Client: My target is a MarR family DNA-binding transcriptional regulator from Pseudorhizobium flavum. The site is a largely hydrophobic helical surface with adjoining loops.

Target sequence: MPDDVRISGPVMLVLSALGATRNGICGNEILLTTGLDSGSLDPVLTQLERDGWVESDWEDIDPSELERPKRRLYALSDLGRSKTEQLLANLFQFAG

Starting nanobody: QVQLVESGGGLVQAGGSLRLSCAASGFTSRIVLTWWYRQAPGKEREWVAAILIPNGETWYADSVKGRFTISRDNAKNTVYLQMNSLKPEDTAVYYCNVNTLSRSRRLELYWGQGTQVTVSA

Predicted structure:
């Protein structure tokens, strides 16, 4: 798909972090895994969500006993996971 | 058993150079992406540099552009970080991360134990 996500270092780091998990992870976990700062992460997540590669939703936690705010969890969509895997497989095809 | 071993850290004076290595062994999946991040005591992690293993494309954080170079030796399954013009603020534990793609197309993430770099004034 020629109009898919533009590949850059920050994009690849985010795809790597999200691709390595099956459950959603919060933005802080992405920062910790990748080492990106929030100024670099936020535009990547916004673009990936706009293009349908990433989905996000609030934690489904019981508010009655928790004394913390809900966190926004991010995950690769089915499309994003398939596209990421295809991108990586194609790189190996051309490189070797 | 899968292992990532960082090495090459040490004590160096400001303006000096070090070369870090991230040696991967025991992997059956293809390594796709390797990157370095660093963490100083009491500070948050900071991404440093990344290399896309199949084609060799590289990216750098602004704080290290022009001073650090990431490279690969695919025959040795090793990635290097050449650090020149070191400054005291480069003092940190440096970690490498590896992202792999298995034959079942599963992405996996691995990281090493880190290597200490100390830059004295």
């Amino acid at each position: 798909m020629p109009d898919d996500v533009r590949i850059s270092g920050p994009v690849m780091l985010v795809l790597s972090a999200l691709g390595a998990t099956r459950n959603g992870i919060c933005g802080n976990e992405i920062l910790l895994t990748t080492g990106l700062d929030s100024g670099s992460l936020d535009p990547v997540l916004t673009q990936l969500e706009r293009d349908g590669w990433v989905e996000s939703d609030w934690e489904d936690i019981d508010p009655s006993e928790l004394e913390r705010p809900k966190r926004r969890l991010y995950a690769l969509s089915d499309l994003g996971r398939s596209k990421t895997e295809q991108l990586l497989a194609n790189l190996f095809q051309f490189a070797g | 058993q899968v292992q990532l071993v960082e090495s090459g850290g040490g004590l160096v004076q400001a303006g000096g150079s070090l070369r870090l290595s991230c040696a991967a062994s025991g992997f059956t999946s293809r390594i796709v992406l390797t990157w370095w991040y660093r963490q100083a005591p009491g500070k948050e992690r900071e991404w440093v540099a990344a290399i896309l293993i199949p084609n060799g494309e590289t990216w750098y954080a602004d704080s290290v552009k022009g001073r650090f170079t990431i490279s690969r030796d695919n025959a040795k399954n090793t990635v290097y970080l050449q650090m020149n013009s070191l400054k005291p603020e480069d003092t940190a534990v440096y970690y490498c991360n590896v992202n792999t793609l298995s034959r079942s197309r599963r992405l996996e993430l691995y990281w090493g134990q880190g290597t200490q770099v100390t830059v004295s004034a």

Consultant: All structures and binding outcomes here are computed, not measured. Numbering runs sequentially along each chain, without an antibody scheme. Each trial mutates the template, meaning the best binder so far.

Client: The first trial is I53V+N99F. Binder Ile53 in CDR2 has no lasting contact, while Asn99 in CDR3 hydrogen-bonds to target Ser16. Is it an upgrade?

Consultant: Yes, a predicted upgrade, and the new template. Val53 stays off the target. Phe99 gives up the hydrogen bond but lies against target Ser16 and Leu88. Added hydrophobic burial plausibly helps, though neither mutation is isolated.

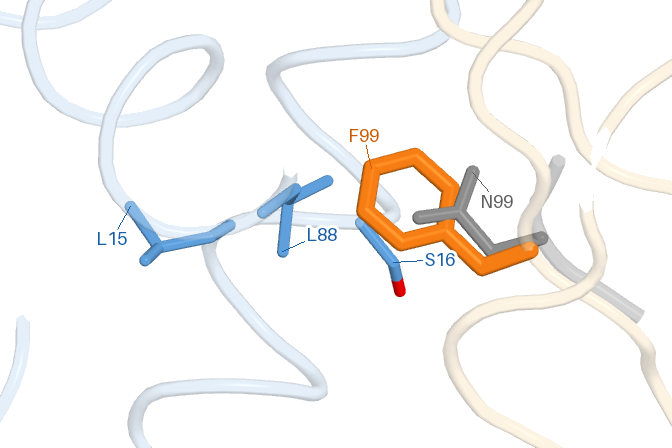
N99F beside target Leu15, Ser16 and Leu88, with the old side chain gray, the new one orange and target residues blue. Only one of the repeated predictions is pictured each time, with dashes for its possible hydrogen bonds; the text counts only contacts that most of the models share.

Client: In I31L+F99Y, binder Ile31 in CDR1 grazes target Phe92, and Phe99 meets Ser16 and Leu88. How does this variant bind compared with the template?

Consultant: It is predicted to bind more weakly. Leu31 remains marginal, while Tyr99 trades target Leu88 for Ala17. The hydroxyl may steer the ring away from the leucine.

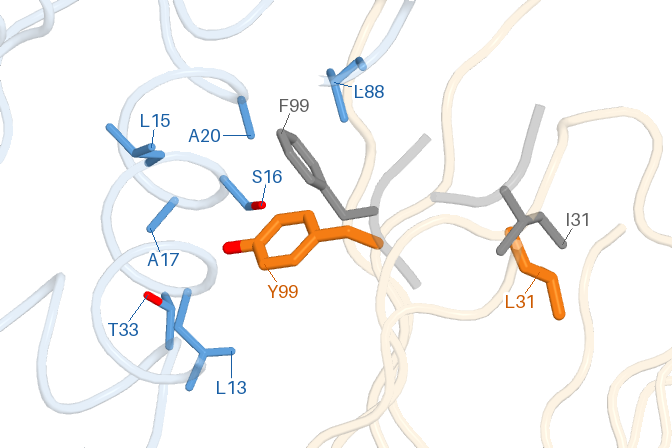
I31L+F99Y with target Ser16, Ala17 and Leu88.

Client: V32A shortens a CDR1 valine resting on target Leu88 and Phe92. Does it weaken or strengthen the association?

Consultant: It strengthens the modelled association and is carried forward. Ala32 keeps both partners, so the contacts don't explain the gain. Perhaps a methyl group fits this spot with less crowding.

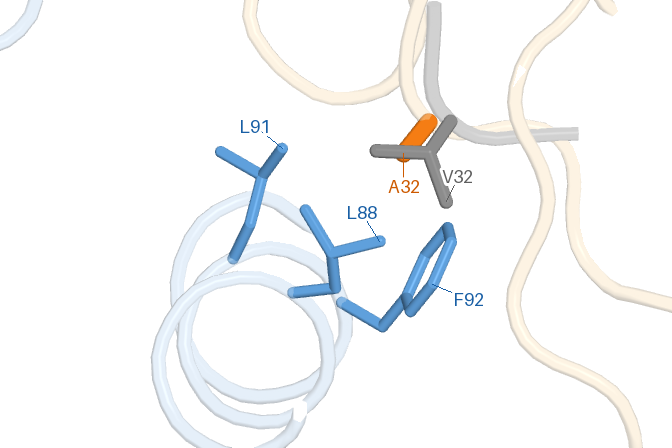
V32A with target Leu88, Leu91 and Phe92.

Client: Is R105T+L107I an upgrade? In CDR3, Arg105 lies against target Glu85, and Leu107 against Gly19, Thr84 and Glu85.

Consultant: No, a large predicted downgrade. Thr105 hardly reaches target Glu85, Ile107 exchanges Thr84 and Glu85 for Leu88, and binder Ala32 loses Leu88. Removing a positive charge near the glutamate could hurt, as could branching closer to the backbone.

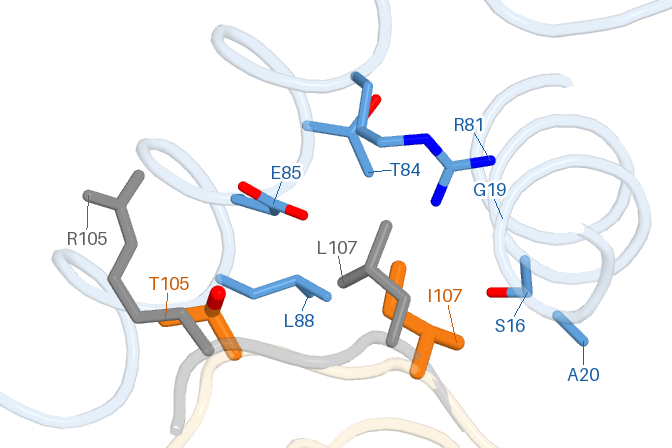
R105T+L107I with target Gly19, Thr84, Glu85 and Leu88.

Client: For N55L+T100S, binder Asn55 touches target Leu91 and Thr100 skims Leu88. Describe its binding relative to the template.

Consultant: It is expected to bind about as the template does, so the template stays. Both replacements keep those contacts, and a more hydrophobic neighbor for target Leu91 brings no evident benefit in this pair.

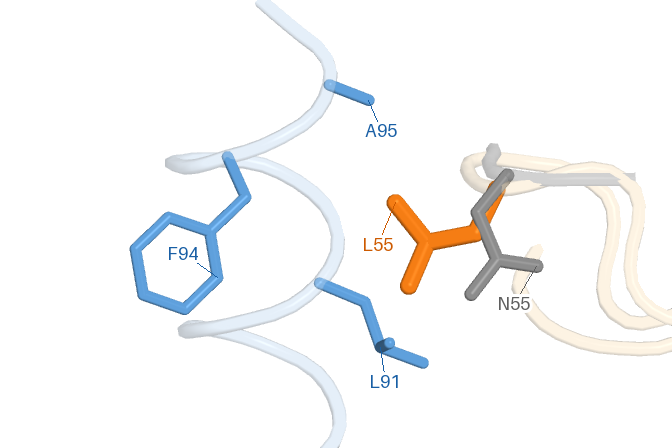
N55L with target Leu91, Phe94 and Ala95.

Client: Does R30A+L109K weaken or strengthen the association? Binder Arg30 leans on target Phe92, and Leu109 on Ser16 and Ala20.

Consultant: It weakens it in the prediction. Ala30 still touches target Phe92. Lys109 hydrogen-bonds to target Ser16 and meets Ala17, Ala20 and Thr33. Partly burying its charge may cost more than those contacts return, although trimming Arg30 could also matter.

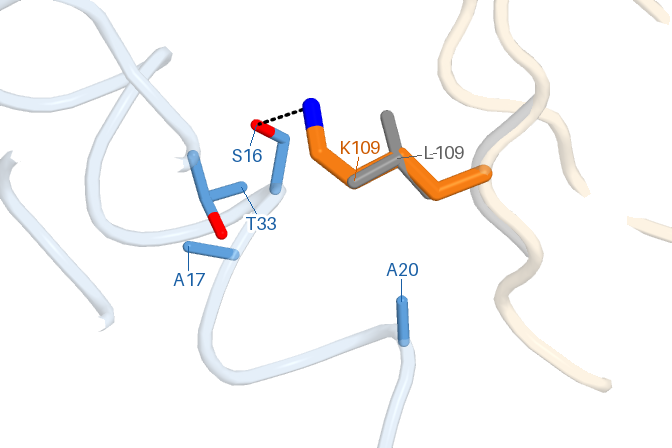
L109K with target Ser16, Ala17, Ala20 and Thr33.

Client: Is I31M+F99Y an upgrade? Binder Ile31 brushes target Phe92, and Phe99 now sits among Leu15, Ser16, Thr84 and Leu88.

Consultant: No, a large computed downgrade. Met31 stays peripheral. Tyr99 hydrogen-bonds to the target's Ala17 backbone and reaches Ala20, but leaves Leu15, Thr84 and Leu88. Both tyrosine variants lose Leu88, which suggests the hydroxyl is unwelcome, though each also changes binder position 31.

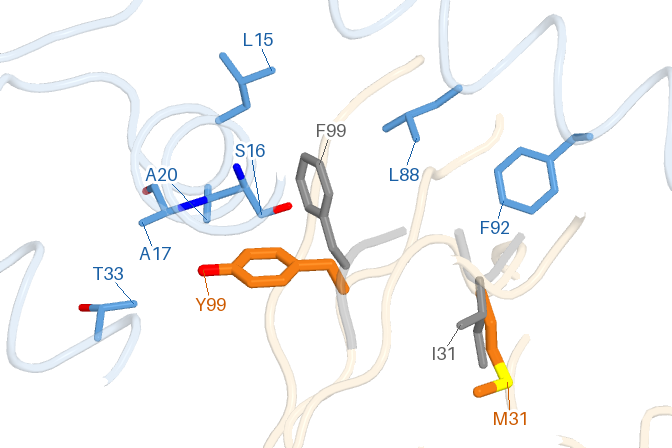
I31M+F99Y with target Leu15, Ser16, Ala17, Leu88 and Phe92.

Client: L101I changes a CDR3 leucine touching target Glu85, Leu88, Ala89 and Phe92. How does its binding compare?

Consultant: Predicted binding is about the same, and the template stands. Ile101 loses only target Ala89, so similar hydrophobic bulk apparently suffices.

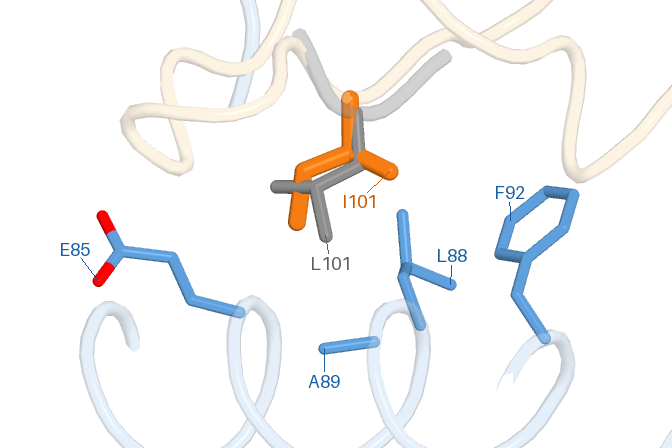
L101I with target Glu85, Leu88, Ala89 and Phe92.

Client: P54L replaces a CDR2 proline set against target Leu91 and Phe92. Is the association weaker or stronger?

Consultant: Weaker, as modelled. Leu54 keeps target Phe92 but swaps Leu91 for Ala95. Proline's compact, rigid ring may hold the loop in a shape that suits this helix.

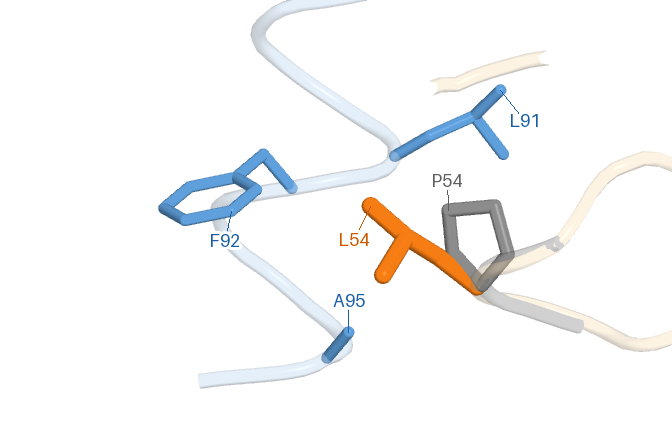
P54L with target Leu91, Phe92 and Ala95.

Client: Is L52M an upgrade? This CDR2 leucine bridges target Met12 and Leu91.

Consultant: No, more of a predicted sidegrade, and it isn't kept. Met52 bridges the same pair, so either nonpolar chain seems adequate.

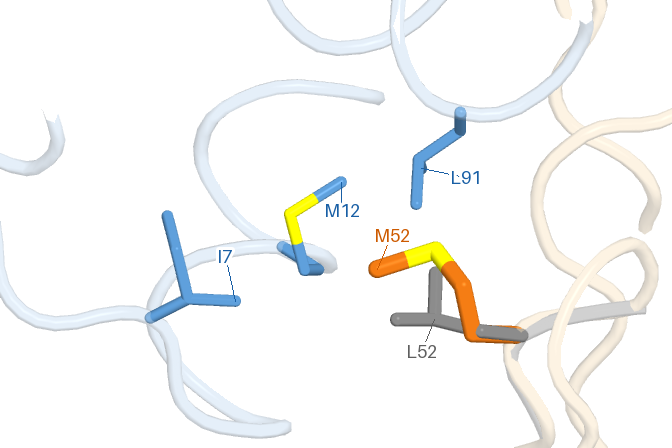
L52M with target Ile7, Met12 and Leu91.

Client: R30Y replaces the CDR1 arginine lying on target Phe92. How does it bind next to the template?

Consultant: It is computed to bind much the same, so arginine stays. Tyr30 also rests on target Phe92, and its ring may simply stand in for arginine's long side chain.

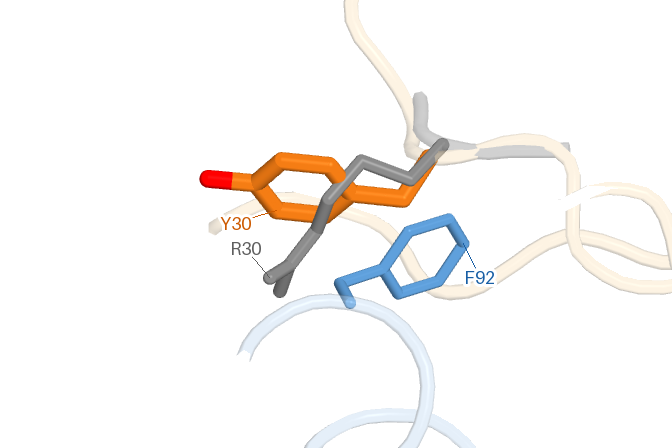
R30Y with target Phe92.

Client: Does L107R weaken or strengthen the association? Binder Leu107 covers target Gly19, Thr84 and Glu85.

Consultant: It is predicted to weaken it. Of those, Arg107 retains only Gly19, and it comes close to target Arg81. Repulsion between like charges and lost packing are likely causes.

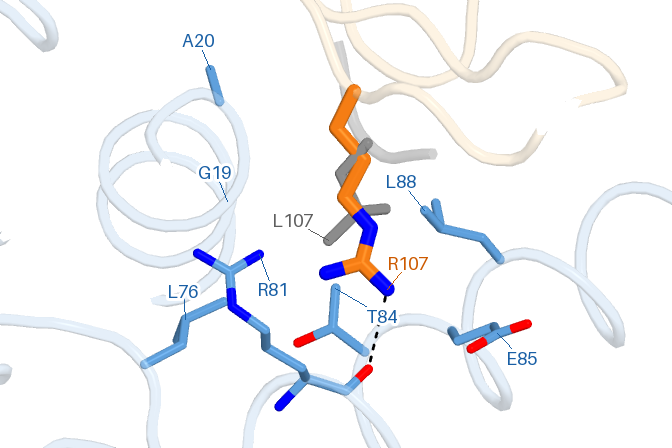
L107R with target Gly19, Arg81, Thr84 and Glu85.

Client: Is T58S+L101M an upgrade? Binder Thr58 makes no consistent contact, while Leu101 meets target Glu85, Leu88, Ala89 and Phe92.

Consultant: Yes, a modelled upgrade, and it becomes the template. Ser58 stays off the target and Met101 keeps the same partners. Elsewhere, binder Trp35 gains target Thr34 and binder Leu107 loses Thr84. Flexible methionine may settle better against the helix, but the contacts don't reveal which mutation helps.

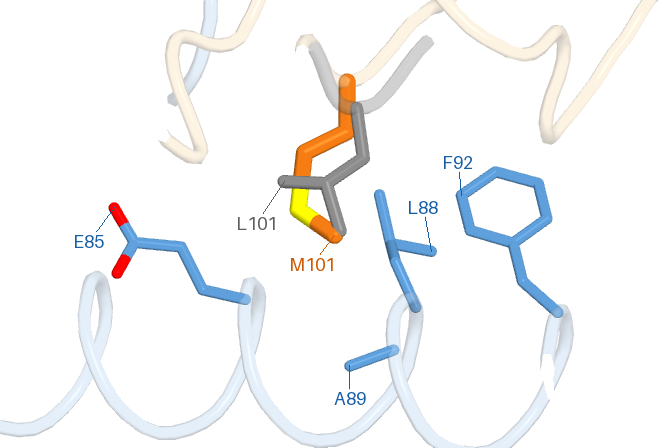
L101M with target Glu85, Leu88, Ala89 and Phe92.

Client: In P54I+M101I, binder Pro54 touches target Leu91 and Phe92, and Met101 touches Glu85, Leu88, Ala89 and Phe92. How does binding compare?

Consultant: It is expected to be weaker than the template's. Ile54 adds target Ala95, but Ile101 loses Ala89 and binder Asn55 loses Leu91. Giving up proline's rigidity, methionine's flexibility or both could account for it.

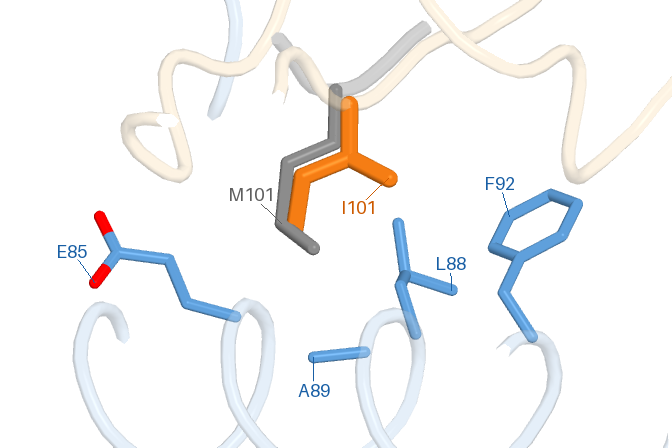
M101I with target Glu85, Leu88, Ala89 and Phe92.

Client: Does R30L+L52R weaken or strengthen the association? Binder Arg30 contacts target Phe92, and Leu52 spans Met12 and Leu91.

Consultant: It weakens the computed association. Leu30 adds target Leu91, but Arg52 loses Met12, and binder Ala32 and Pro54 both lose Phe92. A charge probably suits that nonpolar bridge poorly, though Leu30 may contribute.

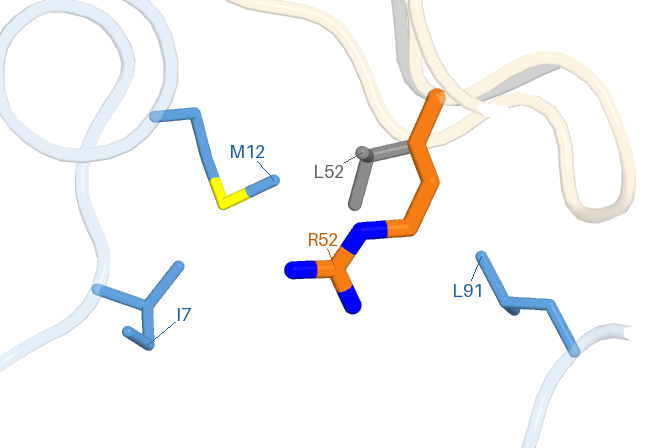
L52R with target Ile7, Met12 and Leu91.

Client: Is P54R+L109W an upgrade? Binder Pro54 sits on target Leu91 and Phe92, and Leu109 on Ser16 and Ala20.

Consultant: No, a large predicted downgrade. Arg54 adds a hydrogen bond to the target's Asn90 backbone, and Trp109 extends to Ala17 and Thr33. However, binder Trp35 loses its packing and hydrogen bond with target Thr34, and binder Arg106 nears target Arg22. The bulkier pair may disturb the surrounding fit.

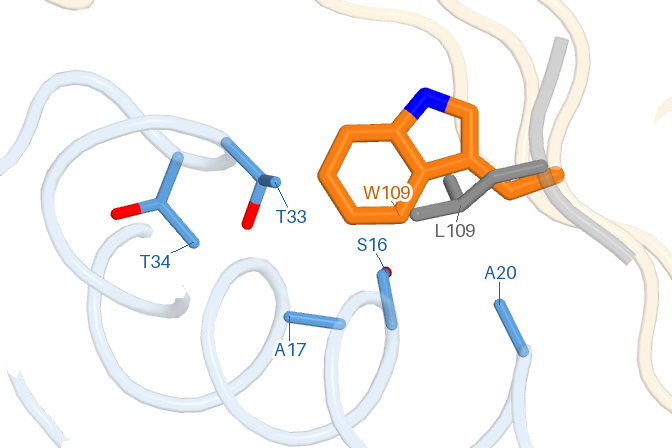
L109W with target Ser16, Ala17, Ala20, Thr33 and Thr34.

Client: Which design is best overall?

Consultant: The one carrying V32A+I53V+T58S+N99F+L101M. It is predicted to bind far better than the start, with a confidently modelled interface.

Final sequence: QVQLVESGGGLVQAGGSLRLSCAASGFTSRIALTWWYRQAPGKEREWVAAILVPNGESWYADSVKGRFTISRDNAKNTVYLQMNSLKPEDTAVYYCNVFTMSRSRRLELYWGQGTQVTVSA

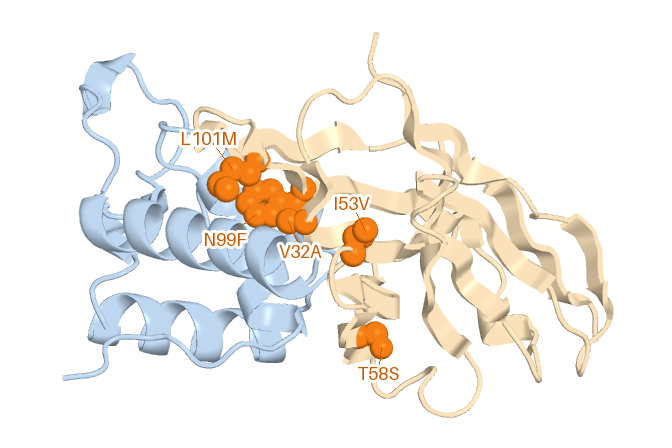
The final complex, with the target pale blue, the binder pale orange and side chains that differ from the start as orange spheres.

Client: What does this target want from a binder?

Consultant: The predictions favor well-fitted nonpolar side chains around target Leu88, Leu91 and Phe92. On the binder, that means small Ala32, rigid Pro54, aromatic Phe99, a flexible chain such as Met101, and leucine or methionine at 52 to reach target Met12. They also favor keeping binder Arg105 and Leu107 by target Glu85, and Leu109 by Ser16 and Ala20. Binder Trp35, Arg45 and Trp47 hydrogen-bond to the target backbone at Thr34, Leu32 and Gly35, respectively, though no trial varies them.

Binder position 30 appears to accept tyrosine, and 55 leucine. The predictions disfavor variants with tyrosine at 99, positive charge at 52, 107 or 109, tryptophan at 109, or a replacement for Pro54, although much of that evidence comes from paired mutations. They favor preserving the hydrophobic fit over adding hydrogen bonds.